The starting design is a nanobody set against the tryptophan synthase alpha chain.

Target: MNRISQAFSRGKAFIPYITCGDPSLEVTEQLVYAMADAGADLIELGIPFSDPTAEGSVIQAASKRALDNGTTTDNIFKMVKKVRKNLGIPLIFMTYANVVFSYGTERFIKRAAELDMDGLILPDVPFEEKEDFAGMCRKYGLDLISMIAPTSEERISMIAEEAGGFIYCVSSLGVTGVRSNITTDIGHMISLVKKSRNIPCAVGFGISTPEQAAEMSRQCDGVIVGSAIVKLCGEYGKNCVPYIAEYVKKMKEAVQGIL

Starting design: EVKLVESGGGLVQPGGSLRLSCAASGSAFIFEEMGWYRQTPGKQRDLVADIDIGGDTDYGDSVKGRFTISRDNTKNTVYLQMNSLKPEDTAVYYCYGLLFHMLEYWGQGTQVTVSS

Predicted starting complex, target first:
């Protein structure tokens, strides 16, 4: 049907995240091609934003490197335009609401759709406050990706009915409290989503190794990895492409059962 | 409105111990990573320790073997046991948490002072 749905049709999906412009947009472009060739089914492209007082973390360091090298939303858009000449796998922007507001919300979403992006993730916007973004995404044919944590069946059903593309499943403290097993809570939540709507569910936490990816993929339709890949970008800099390609290959093989 | 609240800082003699705690409030989500950074005046924040949701840890070189990080995922809380404290460990200690491999949250910081 659409490209996001097709990403999950070939078995369990592997979904890497990278910060655009870390260490440069040239490397980011090479990473997109290399990760797709290595077996990535969908790629999350982070649009950097950093608070200079928070310098030092892996993710903040990646954003600082990108911004220090002159990365902007507009030059990310130029890179995506170039990528789309040669590559058709699903691409999703992941960023903060303030980045979208500062660019102009309709202007951002319209340009992303013109660049043939498939979706948008705004992790700092709760479900109850997303309608302005969701309306614009529908208008221009983008999927606003929903995030779900373990919660009541009624709330899971409500979120699943409005979701597009796939559901980003996360862990939570949950109403069930102290005795919750994180893996069991996720599997149960996904089963409740599937009762309400047949939409792909991907998990994006607690996964850095092929063994962890294989284990989690038994509970879901795909796995999402960010921090492990961002650490490799920081470690290898401009030389990171072959190391990340090998990591993606091993992770994809693991979720497919080829360990 | 996610908030991270540190506790357990203070004044301690060299060779002593402290246990820092950091509890997240206002988040429906368990953090992918939680950890501690420290900062002395005029310097950038340095990694002290971090721990992912699965329990994998990383430590700064100067604290290996003396500090132990742990977390309680049911409370979205991270702990730092600091043993064999040295004057060089004197700093403001900041708790941090990571959600969705991109959203970073930081505490206000708690002072640790190691002096006789």
């Amino acid at each position: 049907m659409n490209r996001i749905s097709q990403a999950f049709s070939r078995g369990k999906a592997f979904i890497p995240y990278i910060t655009c412009g870390d260490p440069s947009l040239e490397v980011t472009e090479q990473l997109v091609y290399a990760m797709a060739d290595a077996g990535a089914d969908l790629i999350e492209l982070g649009i950097p934003f950093s608070d200079p007082t928070a310098e030092g973390s892996v993710i903040q360091a990646a954003s600082k490197r990108a911004l220090d090298n002159g990365t902007t939303t507009d030059n990310i858009f130029k890179m995506v335009k170039k990528v789309r000449k040669n590559l058709g796998i699903p691409l999703i922007f992941m960023t903060y609401a303030n980045v979208v507001f500062s660019y102009g919300t309709e202007r951002f979403i319209k340009r992303a759709a013109e660049l043939d992006m498939d979706g948008l993730i705004l992790p700092d916007v709760p479900f109850e406050e997303k309608e302005d973004f969701a309306g614009m995404c529908r208008k221009y044919g983008l999927d606003l990706i929903s995030m779900i944590a373990p919660t009541s069946e009624e709330r899971i059903s409500m979120i699943a009915e409005e979701a597009g593309g796939f559901i980003y499943c996360v862990s939570s403290l949950g109403v069930t409290g102290v005795r919750s097993n994180i893996t069991t809570d996720i599997g149960h939540m996904i089963s409740l989503v599937k009762k309400s709507r047949n939409i792909p569910c991907a998990v994006g936490f607690g996964i850095s190794t092929p063994e962890q990816a294989a284990e989690m993929s038994r509970q879901c339709d795909g796995v999402i990895v960010g921090s492990a890949i961002v650490k490799l970008c920081g470690e290898y800099g401009k030389n990171c492409v072959p190391y990340i390609a090998e990591y993606v290959k091993k992770m994809k093989e693991a979720v497919q059962g080829i360990l | 409105e996610v908030k991270l609240v540190e506790s357990g800082g203070g004044l301690v003699q060299p060779g002593g111990s402290l246990r820092l705690s950091c509890a997240a409030s206002g988040s429906a989500f368990i953090f992918e990573e939680m950890g501690w950074y420290r900062q002395t005046p005029g310097k950038q924040r340095d990694l002290v320790a971090d721990i992912d949701i699965g329990g994998d840890t990383d430590y700064g070189d100067s604290v290996k073997g003396r500090f132990t990080i742990s977390r309680d995922n049911t409370k979205n809380t991270v702990y730092l046991q600091m043993n064999s404290l040295k004057p060089e460990d004197t700093a403001v200690y900041y708790c941090y948490g990571l959600l969705f491999h991109m959203l970073e949250y930081w505490g206000q910081g708690t002072q640790v002072t190691v002096s006789s």

Numbering is sequential along each chain, not by an antibody scheme. All structures and outcomes here are computed, not measured.

The binder's CDR3 reaches into a pocket lined by target Tyr17, Met94, Pro123 and Tyr168. CDR1 lies along target residues 170–173, CDR2 meets target Ile182 and Phe205, and framework residues contact target residues 53–57.

## Candidate 1: L103Y/E104G

Binder Leu103 rests on target Tyr96, Pro123 and Asp124, while Glu104 hydrogen-bonds to target Ser57 and Gln60. The predicted effect of L103Y/E104G is much weaker binding. No reliable pose emerges. Glycine cannot make glutamate's side-chain bonds, and tyrosine may crowd its neighbors.

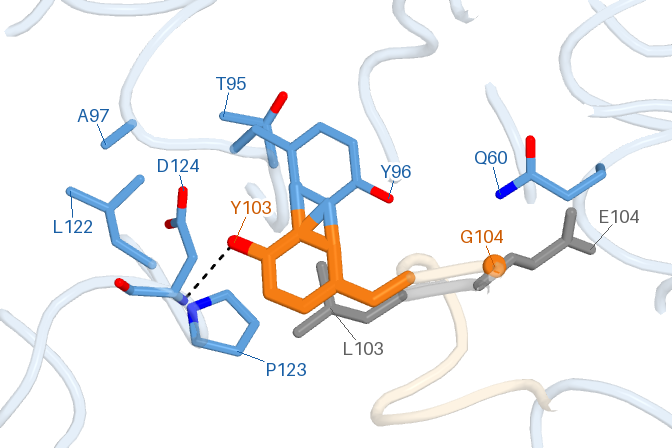
L103Y/E104G near target Gln60, Tyr96 and Pro123, with old side chains gray, new ones orange and target residues blue. These views use one predicted model apiece and draw its polar contacts as dashes; the description keeps to bonds found in a majority of the models.

## Candidate 2: E32S/H101S

Binder Glu32 touches target Phe205, and His101 sits in the pocket, hydrogen-bonded to target Glu44 and Tyr168. The pair is predicted to reduce binding sharply. Placement becomes uncertain, perhaps because serine is too short to reach histidine's partners.

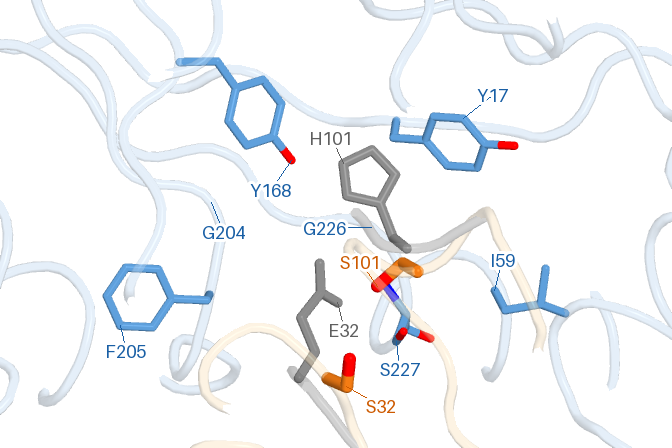
E32S/H101S overlaid on the lead's pose, near target Tyr17, Tyr168 and Phe205.

## Candidate 3: F29H/F100R

Binder Phe29 contacts target Ala149 and Val170, and Phe100 contacts target Pro123, Met147 and Val170. With these replacements, predicted binding goes far down. The model finds no dependable arrangement. This greasy patch probably offers little to polar or charged groups.

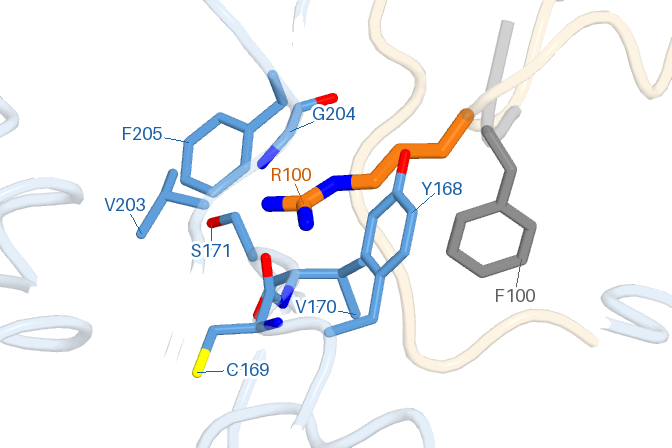
F100R overlaid on the lead's pose, near target Tyr168, Val170 and Phe205.

## Candidate 4: A28L/M102A

Binder Ala28 grazes target residues 171–173, while Met102 nestles among target Tyr17, Met94, Thr95, Tyr96 and Pro123. Once A28L/M102A is introduced, the modeled interaction weakens. Leu28 gains backbone hydrogen bonds to target Ser172 and Leu173, but Ala102 loses target Tyr17, Thr95 and Pro123, probably leaving the pocket underfilled.

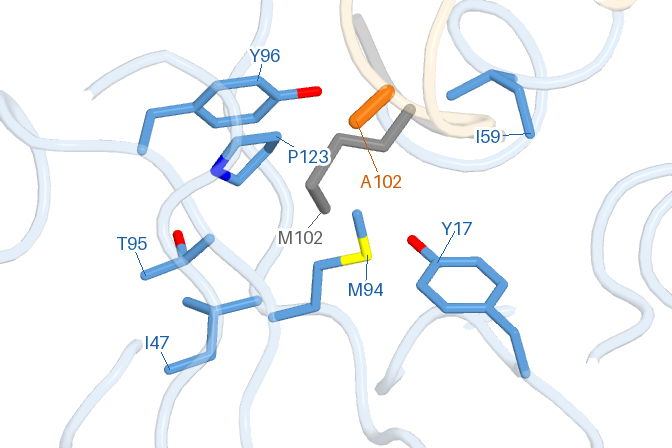
M102A among target Tyr17, Met94, Tyr96 and Pro123.

## Candidate 5: L98I/F100Y

Binder Leu98 leans on target Ile59, and Phe100 on the patch around target Met147. If L98I/F100Y is introduced, binding is expected to weaken. The pose is unreliable, so the cause is unclear, though altered branching or a buried hydroxyl could fit poorly.

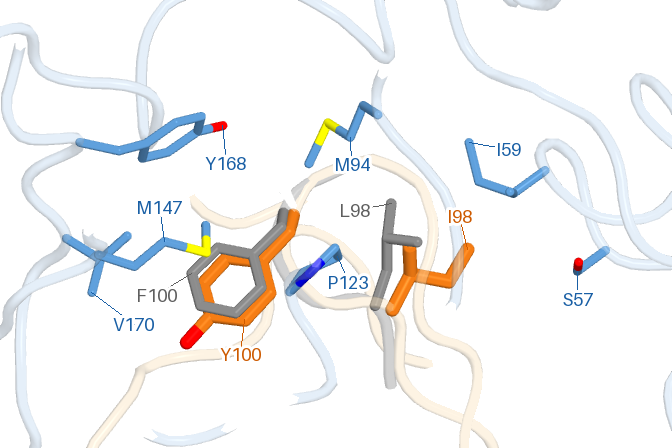
L98I/F100Y near target Ile59, Met147 and Tyr168.

## Candidate 6: F29W/M102F

Binder Phe29 covers target Ala149 and Val170, and Met102 fills the pocket, its backbone bonded to target Tyr96. The predicted effect is that binding gets neither stronger nor weaker. Trp29 adds target Ile148, while Phe102 keeps the packing but loses the backbone bond. Framework hydrogen bonds to target Glu55 and Gly56 also disappear, so gains may offset losses. The starting design remains the current lead.

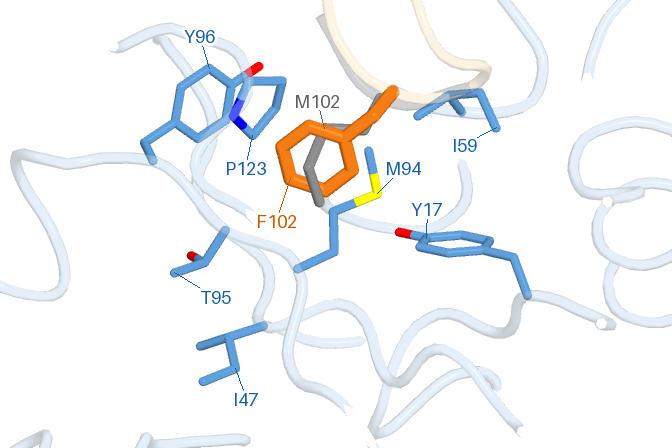
M102F among target Tyr17, Met94 and Tyr96.

## Candidate 7: I53A/T57I

Binder Ile53 touches target Ile182 and Phe205, whereas Thr57 has no steady partner. Together the replacements boost predicted binding, and this candidate becomes the current lead.

Ala53 retains only Phe205, and Ile57 stays out of steady contact. Elsewhere, binder Glu33 bonds to target Ser227 and binder Asp50 pairs with target Lys231, although His101 loses target Glu44. The smaller residue at 53 may let the binder settle differently, but neither replacement is tested alone.

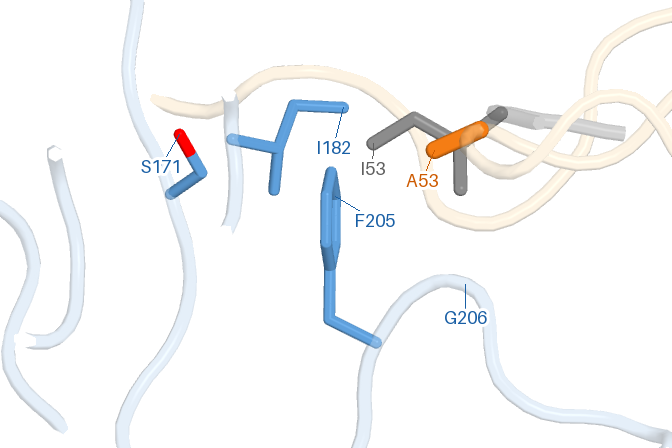
I53A near target Ile182 and Phe205.

## Candidate 8: F29M/M102I

In the current lead, binder Phe29 contacts target Ala149 and Val170, and Met102 contacts target residues 94–96 and Pro123. With F29M/M102I, computed binding goes up, and both are carried forward.

Met29 keeps the same partners, Ile102 adds target Tyr17, and binder Asp58 forms a salt bridge with target Lys231. Branched isoleucine may fit the pocket more snugly, though Met29 could also contribute.

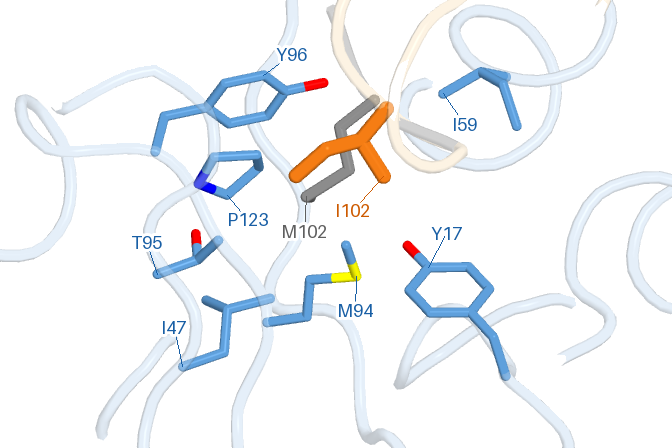
M102I among target Tyr17, Met94 and Pro123.

## Candidate 9: E32T/H101Y

Binder Glu32 lies against target Phe205, while His101 bonds to target Tyr168 amid Tyr17, Met94 and Ile224. Once this pair is introduced, the predicted interaction weakens greatly, and no trustworthy pose remains. Since serine also fared badly at 101, histidine's size and bonding may both matter, although position 32 changed each time.

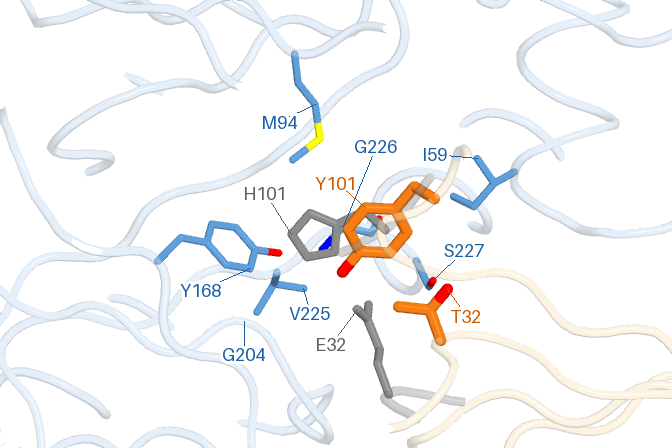
E32T/H101Y near target Met94, Tyr168 and Gly226.

## Candidate 10: L98H/I102V

Binder Leu98 contacts target Ile59, and Ile102 occupies the pocket beside target Thr95. If these replacements are made, binding is expected to weaken markedly. His98 only brushes Ile59 and Ser227, Val102 loses Thr95, and the link from binder Asp58 to target Lys231 breaks. Looser hydrophobic packing is a plausible cause.

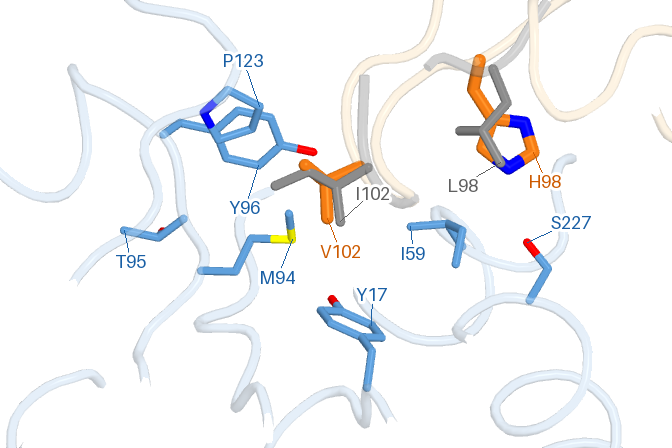
L98H/I102V near target Ile59, Thr95 and Ser227.

## Candidate 11: D52N/D58W

Binder Asp52 skims target residues 206–208 and Gln212, while Asp58 pairs with target Lys231. The predicted effect of D52N/D58W is stronger binding, making this the current lead.

Asn52 contacts target Gly206 and hydrogen-bonds to Ser208, and Trp58 lies against target Ser208 and Lys231. Binder His101 regains target Glu44. Giving up the salt bridge may be affordable because binder Glu33 and Asp50 still engage that lysine.

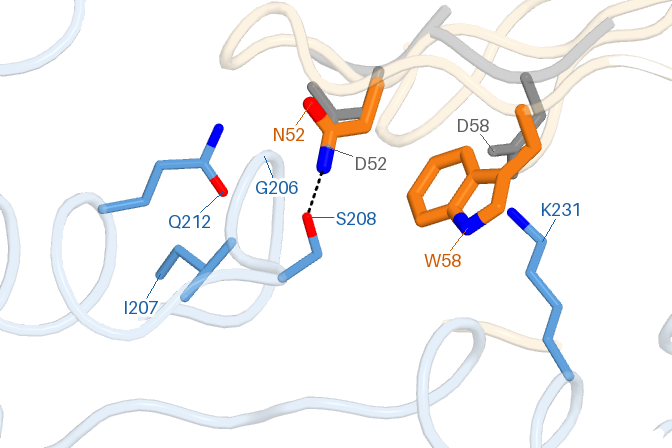
D52N/D58W near target Gly206, Ser208 and Lys231.

## Candidate 12: A53Q/E104Y

Binder Ala53 touches target Phe205, and Glu104 bonds to target Ser57 and Gln60. The pair reduces predicted binding substantially. Gln53 reaches target Ile182, as isoleucine did, while Tyr104 contacts Ser57 and Ile59 without the hydrogen bonds. Those lost bonds, or renewed bulk at 53, may be responsible.

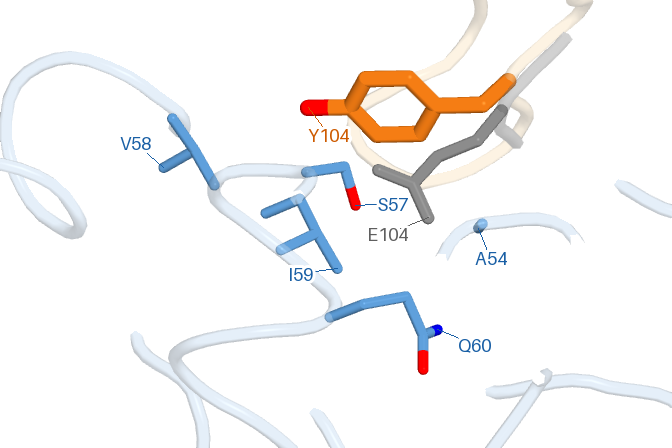
E104Y near target Ser57, Ile59 and Gln60.

## Candidate 13: E32D/D56R

Binder Glu32 contacts target Phe205, and Asp56 hydrogen-bonds to target Ser208. With E32D/D56R, modeled binding stays about level. Asp32 keeps Phe205 and bonds to the backbone of target Gly206, while Arg56 makes only glancing contact. One bond may compensate for the other, and the lead is unchanged.

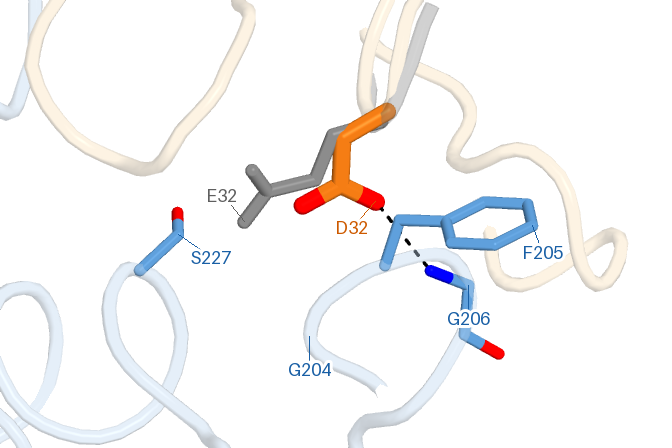
E32D near target Phe205 and Gly206.

## Candidate 14: I30V/L98P

Binder Ile30 lies along target residues 171–173 and Ile182, its backbone bonded to Ser171, while Leu98 meets target Ile59. Once both are replaced, the computed interaction weakens severely. The binder cannot be placed with confidence. Proline may distort CDR3, and valine offers less surface for packing.

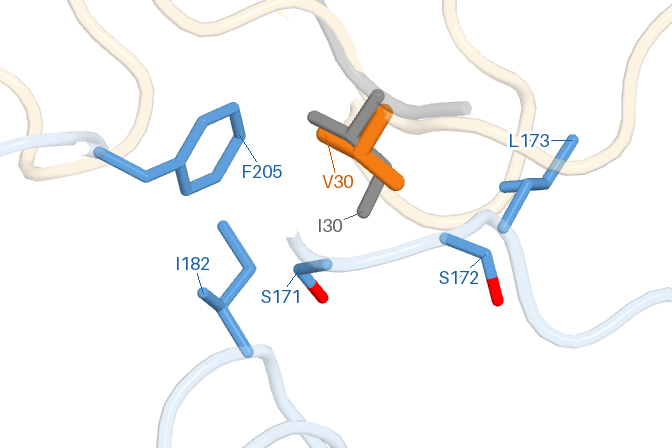
I30V near target Ser171, Leu173 and Ile182.

## Candidate 15: N52T/I57T

Binder Asn52 bonds to target Ser208, and Ile57 has no steady contact. If N52T/I57T is introduced, binding is expected to weaken. Thr52 keeps target Gly206 but loses the Ser208 bond, a plausible cause. Thr57 has no steady partner either, so contacts cannot explain any part it plays.

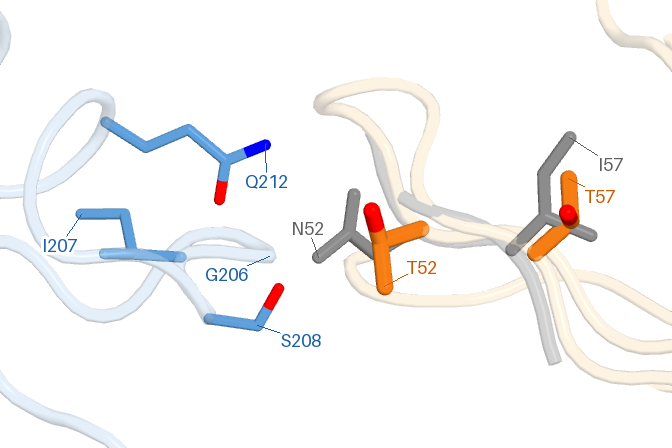
N52T/I57T near target Gly206 and Ser208.

## The final design and what the target favors

Candidate 11 is the best overall, carrying F29M/D52N/I53A/T57I/D58W/M102I. It has a confidently modeled interface and is predicted to bind far better than the start.

Final design: EVKLVESGGGLVQPGGSLRLSCAASGSAMIFEEMGWYRQTPGKQRDLVADINAGGDIWYGDSVKGRFTISRDNTKNTVYLQMNSLKPEDTAVYYCYGLLFHILEYWGQGTQVTVSS

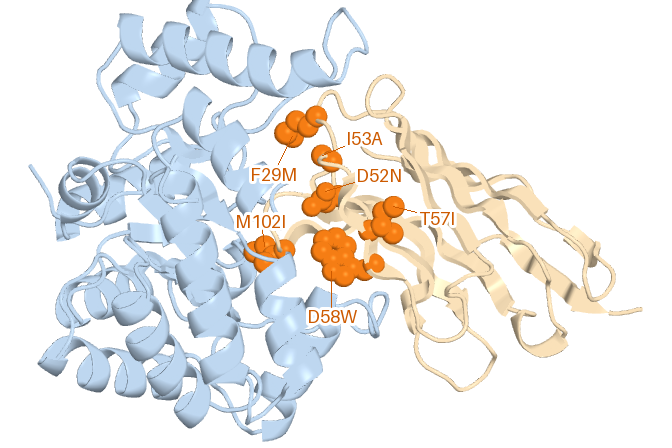
The final complex, with the target pale blue, the binder pale orange and changed side chains as orange spheres.

Because replacements came in pairs, single-position preferences are inferences. The predictions favor a CDR3 with Leu98 against target Ile59, Phe100 on the hydrophobic patch, His101 bonded to target Glu44 and Tyr168, and a sizable hydrophobe such as isoleucine at 102. Leu103 and the hydrogen-bonding Glu104 complete this anchor.

In CDR1, they favor nonpolar residues at 29 and 30 and an acidic one at 32. Around CDR2, they favor a small residue at 53, Asn52 and Trp58 at target Ser208, and Glu33 and Asp50 facing target Lys231. Ile57 accompanies the gains without an evident contact role.

The predictions argue against polar groups at binder positions 29 and 100, replacing Leu98 or His101, shrinking residue 102, and giving up the hydrogen bonds of Asn52 or Glu104.